# Nanobody design against a Pasteurella DUF3284 protein

The target is a DUF3284 domain-containing protein from Pasteurella.

Target sequence: MQADYYLSVSPQQLHHFLIQNFCKEMGVQAVTSGQEFTQKIGKKEQQSYRVIVKNCQQYDRFTLEYHTNLGINIVDYHITPQQNGVNVHYSEEYHTDKFLYKTNYWLVGSLWQWFFLRKKRRLFKQIEQYILQEQK

Starting nanobody, numbered sequentially rather than by an antibody scheme: QVQLVESGGGLVQAGGTLKLSCAASGSISDFLEMAWYRQAPGKQRELVASITSSGSTNYADSVKGRFTISKDNAENTLYLRMNSLKPEDTAVYYCKADRFSPLFERDYWGQGTQVTVSS

Predicted structure:
Amino acid sequence: MQADYYLSVSPQQLHHFLIQNFCKEMGVQAVTSGQEFTQKIGKKEQQSYRVIVKNCQQYDRFTLEYHTNLGINIVDYHITPQQNGVNVHYSEEYHTDKFLYKTNYWLVGSLWQWFFLRKKRRLFKQIEQYILQEQK
Amino acid sequence: QVQLVESGGGLVQAGGTLKLSCAASGSISDFLEMAWYRQAPGKQRELVASITSSGSTNYADSVKGRFTISKDNAENTLYLRMNSLKPEDTAVYYCKADRFSPLFERDYWGQGTQVTVSS
């Protein structure tokens, strides 16, 4: 699924925000394309996920691939400058060999995507507000 | 990880006032949004009030005009001032904080504080 979101911030500000939050989550200072991480979910340490930074192009793109026991999720942020801000092309792909999850994903279809993308719209508005507040 | 601890709950008469606090173990300035939820016995957890990093607030219709959400970034604390309390406000009140993650949303919940309003 994919959508476009407009933010009244610079490409540098948005890309920095994405990278800094990822670095904080991973416990590192910086990240480059091709790096891989394994993280545990904080409760009981019995669950983990593996994250691969597929693409980290400064001020342009940030692509993550994360692996769980349920499948592989690819999240992509493509930042395009616009006259007074940026456009973010957000996309998310889910891949699984498990028939039940594959069928449920497609059967939930456009209604779930619509609600999910509306929630993402609110999220990007909150990110915009956070970045603009930090300038002051 | 960030821990959220609520306090200030208790037993109060109808028409009374309480102020709830939610202390965070880390900086709350990093959260995109913080909120109060409540759950009465046998009911689903519901949003009471929310506040964004920029200070924009939102309230459930049932508490609008009676409750005020606020935060203090220097003290890393979220507040809920509850005026004109009614018996139907009786619930466990939970603090929630939303942190952005490029992978998936991260949210944190407190353990809750009981508010009981007697008639």

Every structure and binding outcome here is a computer prediction, with no experimental measurement behind it.

## Round 1: E33Q and F100I

We begin with E33Q in the nanobody's CDR1 and F100I in CDR3, which together are predicted to impair binding severely. Originally, E33 forms a salt bridge with target R122 and a hydrogen bond with Q126, while F100 nestles among the target's helical F17, L18, N21, L123 and I127. The variant cannot be placed reliably. Isoleucine may underfill that largely hydrophobic pocket, though the charge at 33 disappears too. We keep the start as our working design.

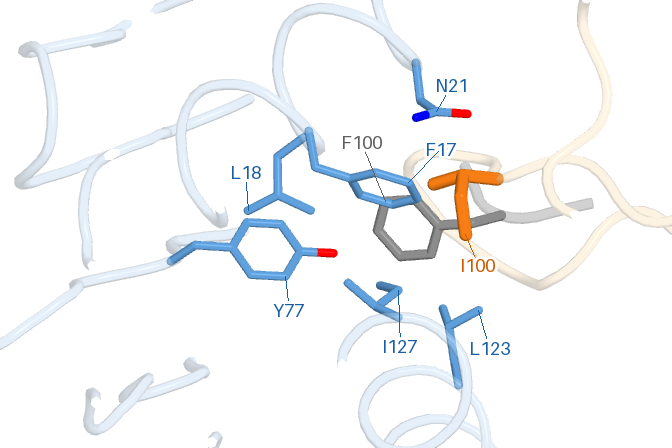
F100I beside target F17, L18, N21, Y77, L123 and I127, with the old side chain gray, the new one orange and target residues blue. Only one of the repeated predictions is pictured each time, with dashes for its possible hydrogen bonds; some don't hold up in repeat predictions, and the text doesn't count them.

## Round 2: T52I and R99P

Next come T52I in CDR2 and R99P in CDR3, and predicted binding is much weaker. Binder T52 only grazes target Q129, and R99 only grazes N21 and K24, so the old contacts hardly explain why no dependable pose emerges. Proline restricts the backbone and might distort the loop just before binder F100.

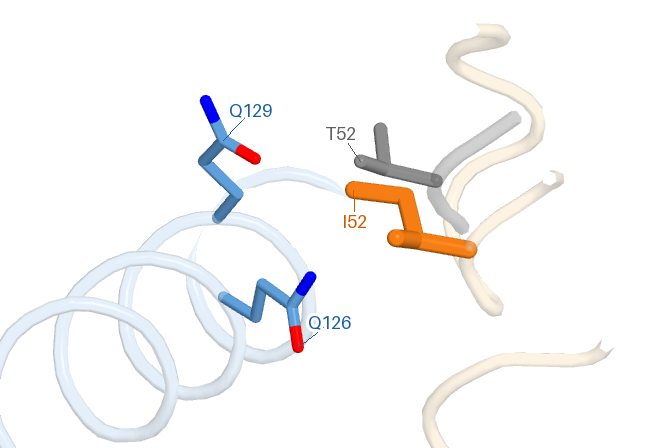
T52I with target Q126 and Q129.

## Round 3: S54D and S101L

With S54D in CDR2 and S101L in CDR3, the nanobody is predicted to bind more weakly. Its D54 settles against target Q129, which serine merely brushed. L101 rests against target E25 but cannot make serine's hydrogen bond to it. Binder R99 gains a salt bridge to E25, while P102 and L103 exchange some neighbors, so the cost may lie in a rearranged CDR3. We keep neither replacement.

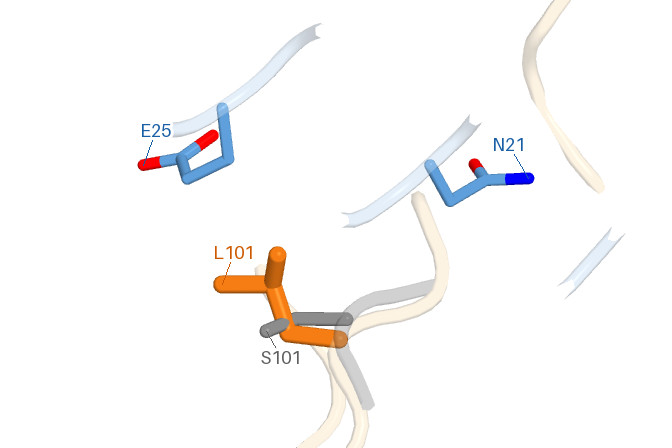
S101L with target N21 and E25.

## Round 4: P102K and R106M

Pairing P102K with R106M, both in CDR3, is predicted to impair binding greatly. Binder P102 lies against target N21, F22, F62 and Y77, with a backbone hydrogen bond to Y77. R106 forms a salt bridge with target E25 and a hydrogen bond with Y49. The variant's position is uncertain, plausibly because lysine brings charge into an aromatic pocket while methionine gives up arginine's polar bonds.

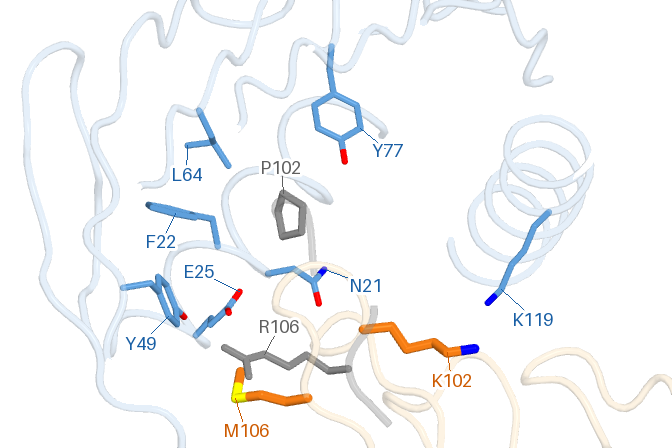
P102K and R106M laid onto the earlier pose, with target N21, F22, E25, Y49, L64, Y77 and K119.

## Round 5: L32Y and E33R

Now we make L32Y and E33R in CDR1, and predicted binding is stronger. Leucine sat against target Q126, I127 and Y130; tyrosine lies against F17 and Y130, where an aromatic ring has aromatic company. R33 gives up glutamate's bonds to target R122 and Q126 and only skims Q129 and Q133.

The whole pose shifts. Binder T52 now meets target Y130 and Q133 and hydrogen bonds to E134, while D30 loses its salt bridge to K24 and P102 leaves N21 and F62. The closer engagement of CDR2 may outweigh those losses. Both replacements enter the working design.

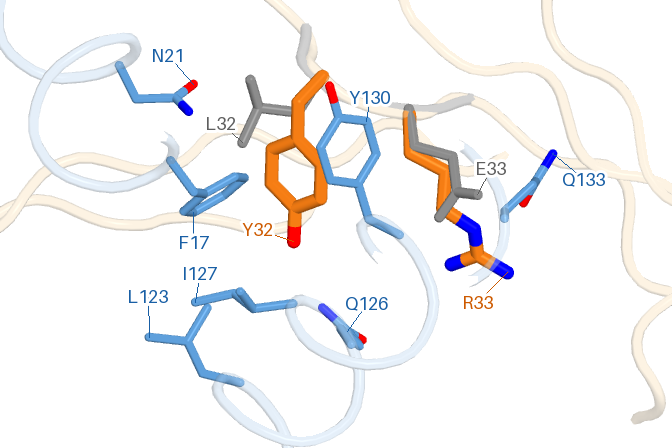
L32Y and E33R, with the old binder laid onto the new pose, near target F17, N21, L123, Q126, I127, Y130 and Q133.

## Round 6: S29Y and E105P

Adding S29Y in CDR1 and E105P in CDR3 is predicted to improve binding. Y29 leans on target K24, which serine scarcely reached; a ring offers a broad surface for lysine's long carbon chain. P105 keeps glutamate's contact with target L123 but drops its salt bridge to K120, perhaps stiffening the loop in return. Binder L103 also moves from target V75 to E92. We carry both replacements forward.

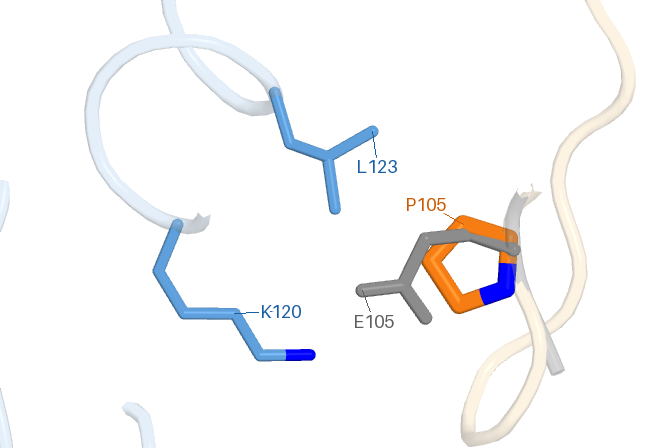
E105P with target K120 and L123.

## Round 7: Y29E and P102W

When we try Y29E and P102W, predicted binding is far weaker. Despite its opposite charge, E29 hardly reaches target K24. W102 keeps proline's contacts with target F22, L64 and Y77, extends to L18 and F62, and adds a backbone hydrogen bond to K120. However, binder L103 loses target N73 and E92, and F104 loses Y66. The bulky ring may gain its contacts by displacing its neighbors. The working design stays as it is.

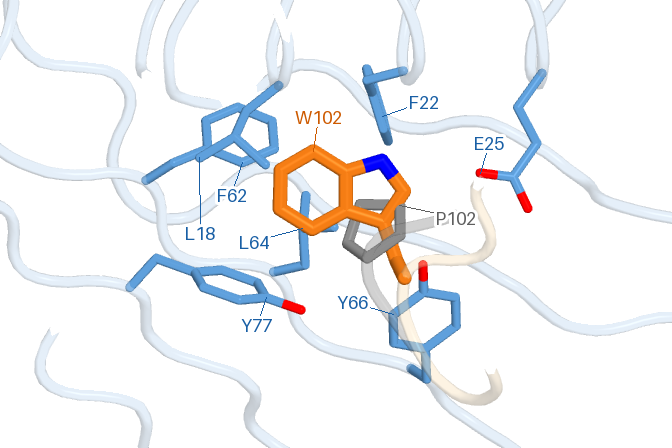
P102W with target L18, F22, E25, F62, L64, Y66 and Y77.

## Round 8: N58L and F100H

The variant with N58L, on the CDR2 side, and F100H is predicted to bind much more weakly. Binder N58 rests on target Q133, and F100 still fills the pocket around F17, L18, L123 and I127. No trustworthy complex emerges. Histidine keeps a ring but is smaller and more polar, so, like isoleucine, it may be a poor match here. Both attempts include another replacement, which leaves this an inference.

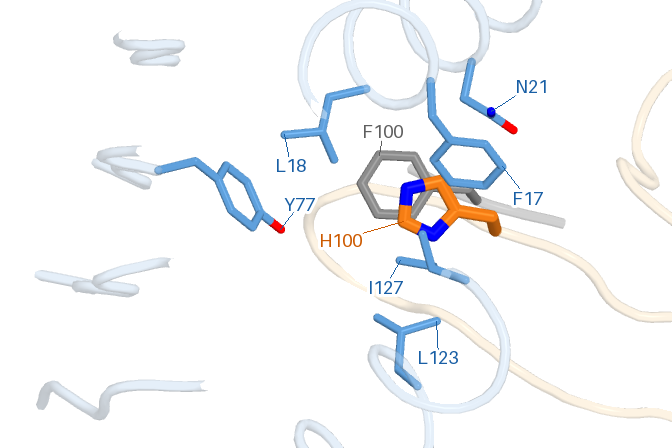
F100H with target F17, L18, N21, Y77, L123 and I127.

## Round 9: Y29F and S101G

Y29F and S101G each trim only a little, and together they are predicted to impair binding sharply. Binder Y29 lies along target K24, and S101 hydrogen bonds to E25; the variant's placement is unresolved. Phenylalanine keeps the ring, so we might suspect glycine, which removes a side chain and loosens CDR3. We cannot rule out a role for tyrosine's hydroxyl.

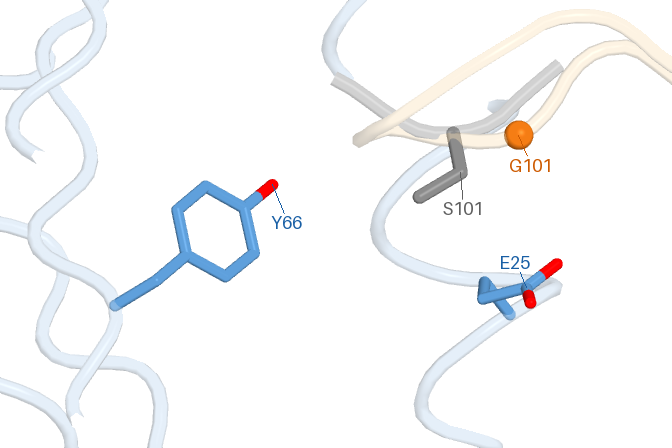
S101G with target E25 and Y66.

## Round 10: K96Q and P102Y

For K96Q and P102Y, at the base and middle of CDR3, predicted binding is again much weaker. Binder K96 has only a glancing contact with target Q126, whereas P102 fits against F22, L64 and Y77. The variant has no convincing pose. Lysine, tryptophan and tyrosine at 102 have all accompanied large setbacks, suggesting that proline's compact shape and constrained backbone matter.

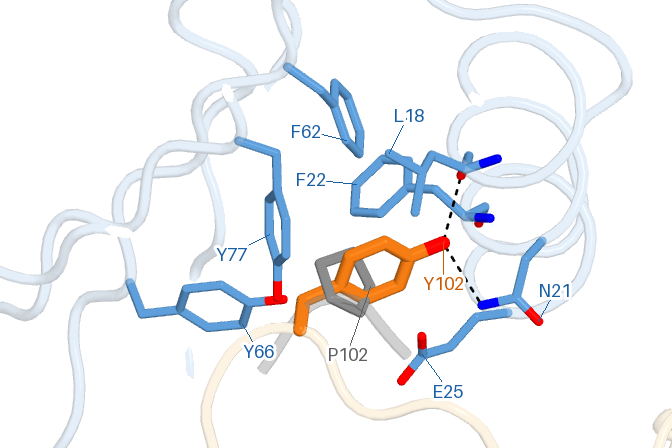
P102Y with target L18, N21, F22, E25, F62, Y66 and Y77.

## Round 11: Y32G and S54Q

Combining Y32G with S54Q gives a nanobody predicted to bind far more weakly. In the working design, Y32 contacts target F17 and Y130 and hydrogen bonds to Q126, while S54 hydrogen bonds to E134. We get no reliable view of the new contacts. Glycine removes the ring altogether, and glutamine may be too long to reproduce serine's bond.

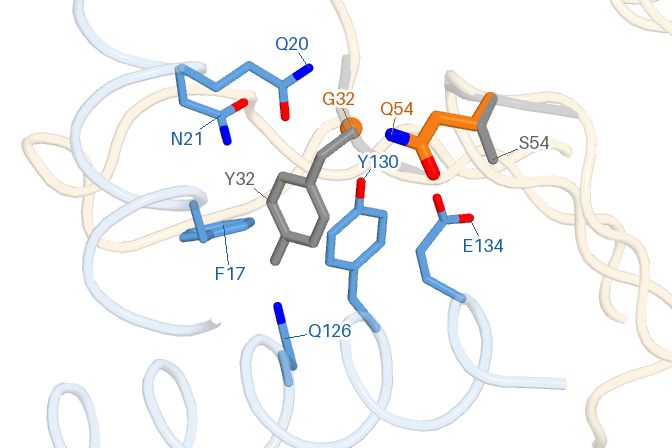
Y32G and S54Q laid onto the earlier pose, with target F17, Q20, N21, Q126, Y130 and E134.

## Round 12: D30Y and S56V

With D30Y in CDR1 and S56V in CDR2, the nanobody is predicted to bind more tightly. Y30 lies against target K24, as aspartate did, but offers a broader surface. V56 keeps the backbone hydrogen bond to target Q133 and trades serine's side-chain bond for close packing there.

Elsewhere, binder Y29 gains a backbone hydrogen bond to K24, and R33 now hydrogen bonds to Q129 and Q133, although S101 loses its bond to E25. A snugger fit along the target's helices may explain the gain. This becomes our working design.

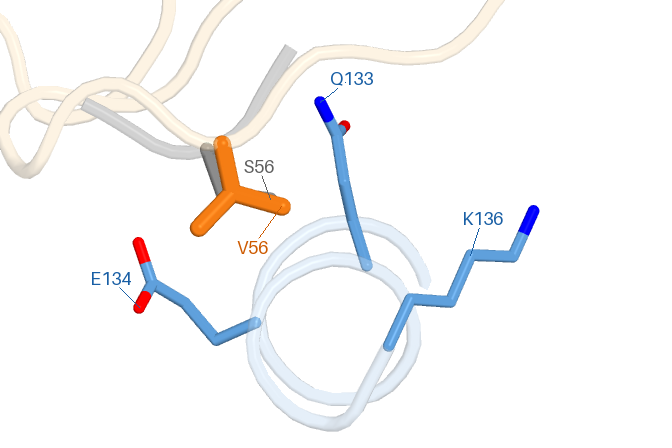
S56V with target Q133, E134 and K136.

## Round 13: Y32I and I51E

We turn to Y32I and, in CDR2, I51E, which are predicted to impair binding heavily. I32 still meets target F17 and Y130, and residue 51 remains at the fringe of Q133. Yet binder R33 loses its hydrogen bond to target Q133, K96 loses one to Q126, and F100 parts from Y77, although F104 gains Y49. Isoleucine may support the pose less well than tyrosine, or glutamate may unsettle a position that usually faces the nanobody's core.

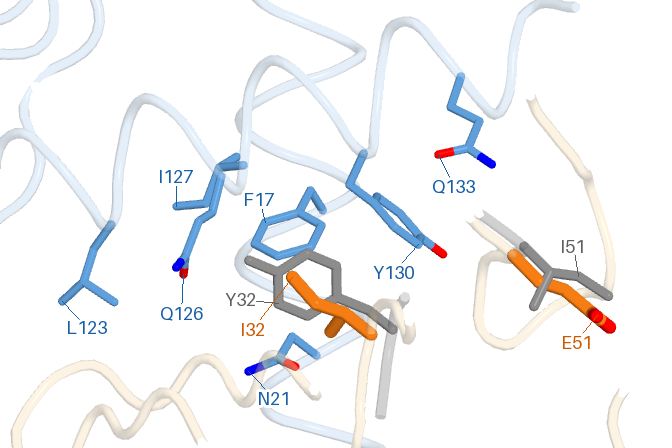
Y32I and I51E with target F17, N21, L123, Q126, I127, Y130 and Q133.

## Round 14: T52H and L103S

After T52H and L103S, predicted binding is far weaker. Binder T52 is tucked against target Y130, Q133 and E134, with a hydrogen bond to E134. L103 covers Y66, N73 and E92 on the target's strands. The variant cannot be positioned with any certainty. Histidine may crowd the helix, while serine probably leaves the strand surface uncovered.

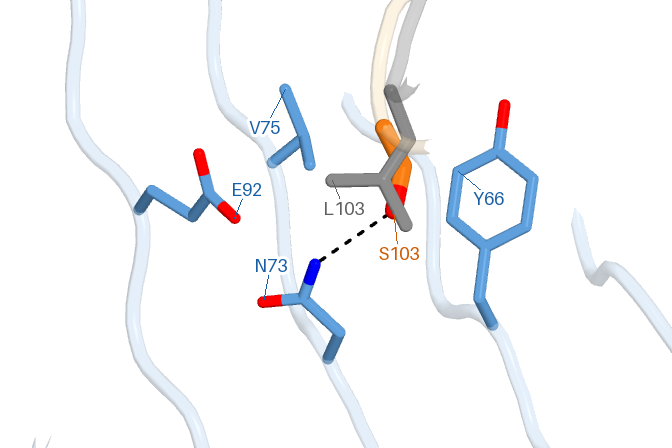
L103S with target Y66, N73, V75 and E92.

## Round 15: Y30R and R33N

Within CDR1, Y30R and R33N are predicted to impair binding drastically. Binder Y30 leans on target K24, and R33 hydrogen bonds to Q129 and Q133. No credible arrangement replaces these contacts. Arginine at 30 would put a positive charge beside lysine, and asparagine at 33 is probably too short to reach the glutamines.

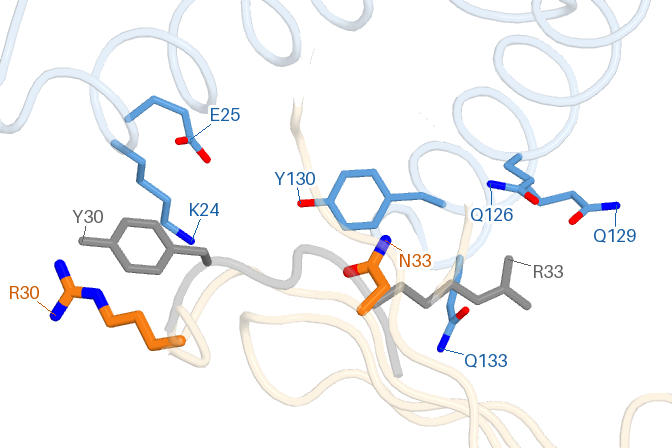
Y30R and R33N laid onto the earlier pose, with target K24, E25, Q126, Q129, Y130 and Q133.

## Round 16: S50Y and L103I

With S50Y at the edge of CDR2 and L103I, the nanobody is predicted to bind much more weakly. Y50 hydrogen bonds to target Q133 and presses against it, but loses serine's backbone bond. Binder R33 loses its bonds to Q129 and Q133, and T52 leaves Q133, suggesting crowding. I103 keeps target Y66 but exchanges N73 and E92 for V75, so its different branching may also contribute. We keep neither replacement.

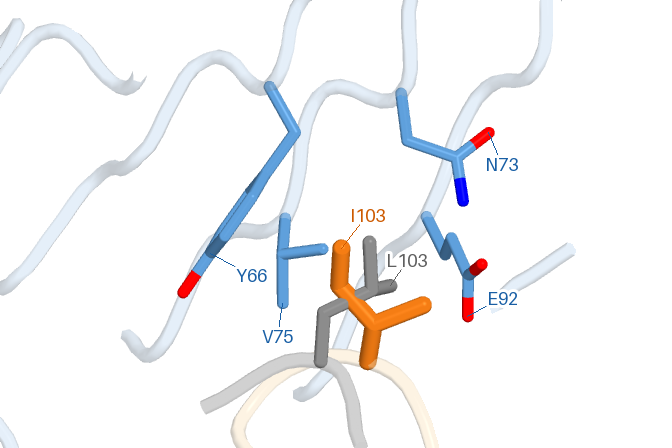
L103I with target Y66, N73, V75 and E92.

## What this target wants

The best design is the one from round 12, carrying S29Y, D30Y, L32Y, E33R, S56V and E105P. Its interface is modelled with confidence, and its predicted binding is far stronger than at the start.

Final sequence: QVQLVESGGGLVQAGGTLKLSCAASGSIYYFYRMAWYRQAPGKQRELVASITSSGVTNYADSVKGRFTISKDNAENTLYLRMNSLKPEDTAVYYCKADRFSPLFPRDYWGQGTQVTVSS

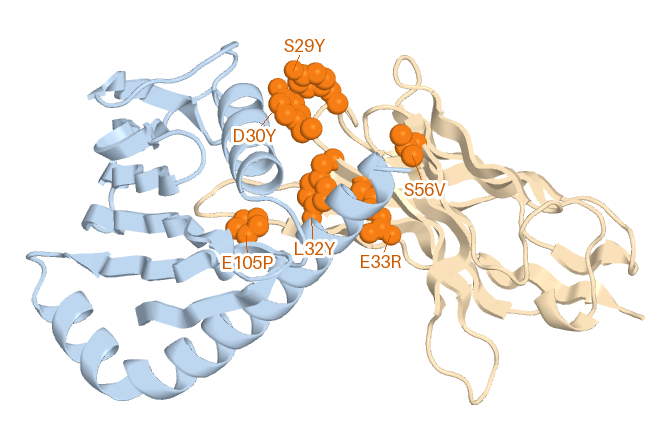
The final complex, with the target pale blue, the binder pale orange and side chains that differ from the start as orange spheres.

Because replacements always come in pairs, individual preferences remain inferences. In CDR3, the predictions favor a hydrophobic core: phenylalanine at 100 between the target's helices, compact proline at 102 against F22, L64 and Y77, and leucine at 103 on Y66. They also favor keeping serine at 101, with proline at 105 against target L123.

In CDR1, they favor tyrosines at 29 and 30 around target K24, tyrosine at 32 against F17 and Y130, and a long arginine at 33 reaching Q129 and Q133. Along target Q133 and E134, they favor small side chains: binder S50, T52 and S54 for hydrogen bonds, and V56 for packing.

The predictions argue against bulk or charge at 102, smaller or more polar side chains at 100, crowding around target Q133, and removing the CDR1 tyrosines. They allow salt bridges to be traded away, and favor a well-fitting set of neighbors over extra contacts at any single position.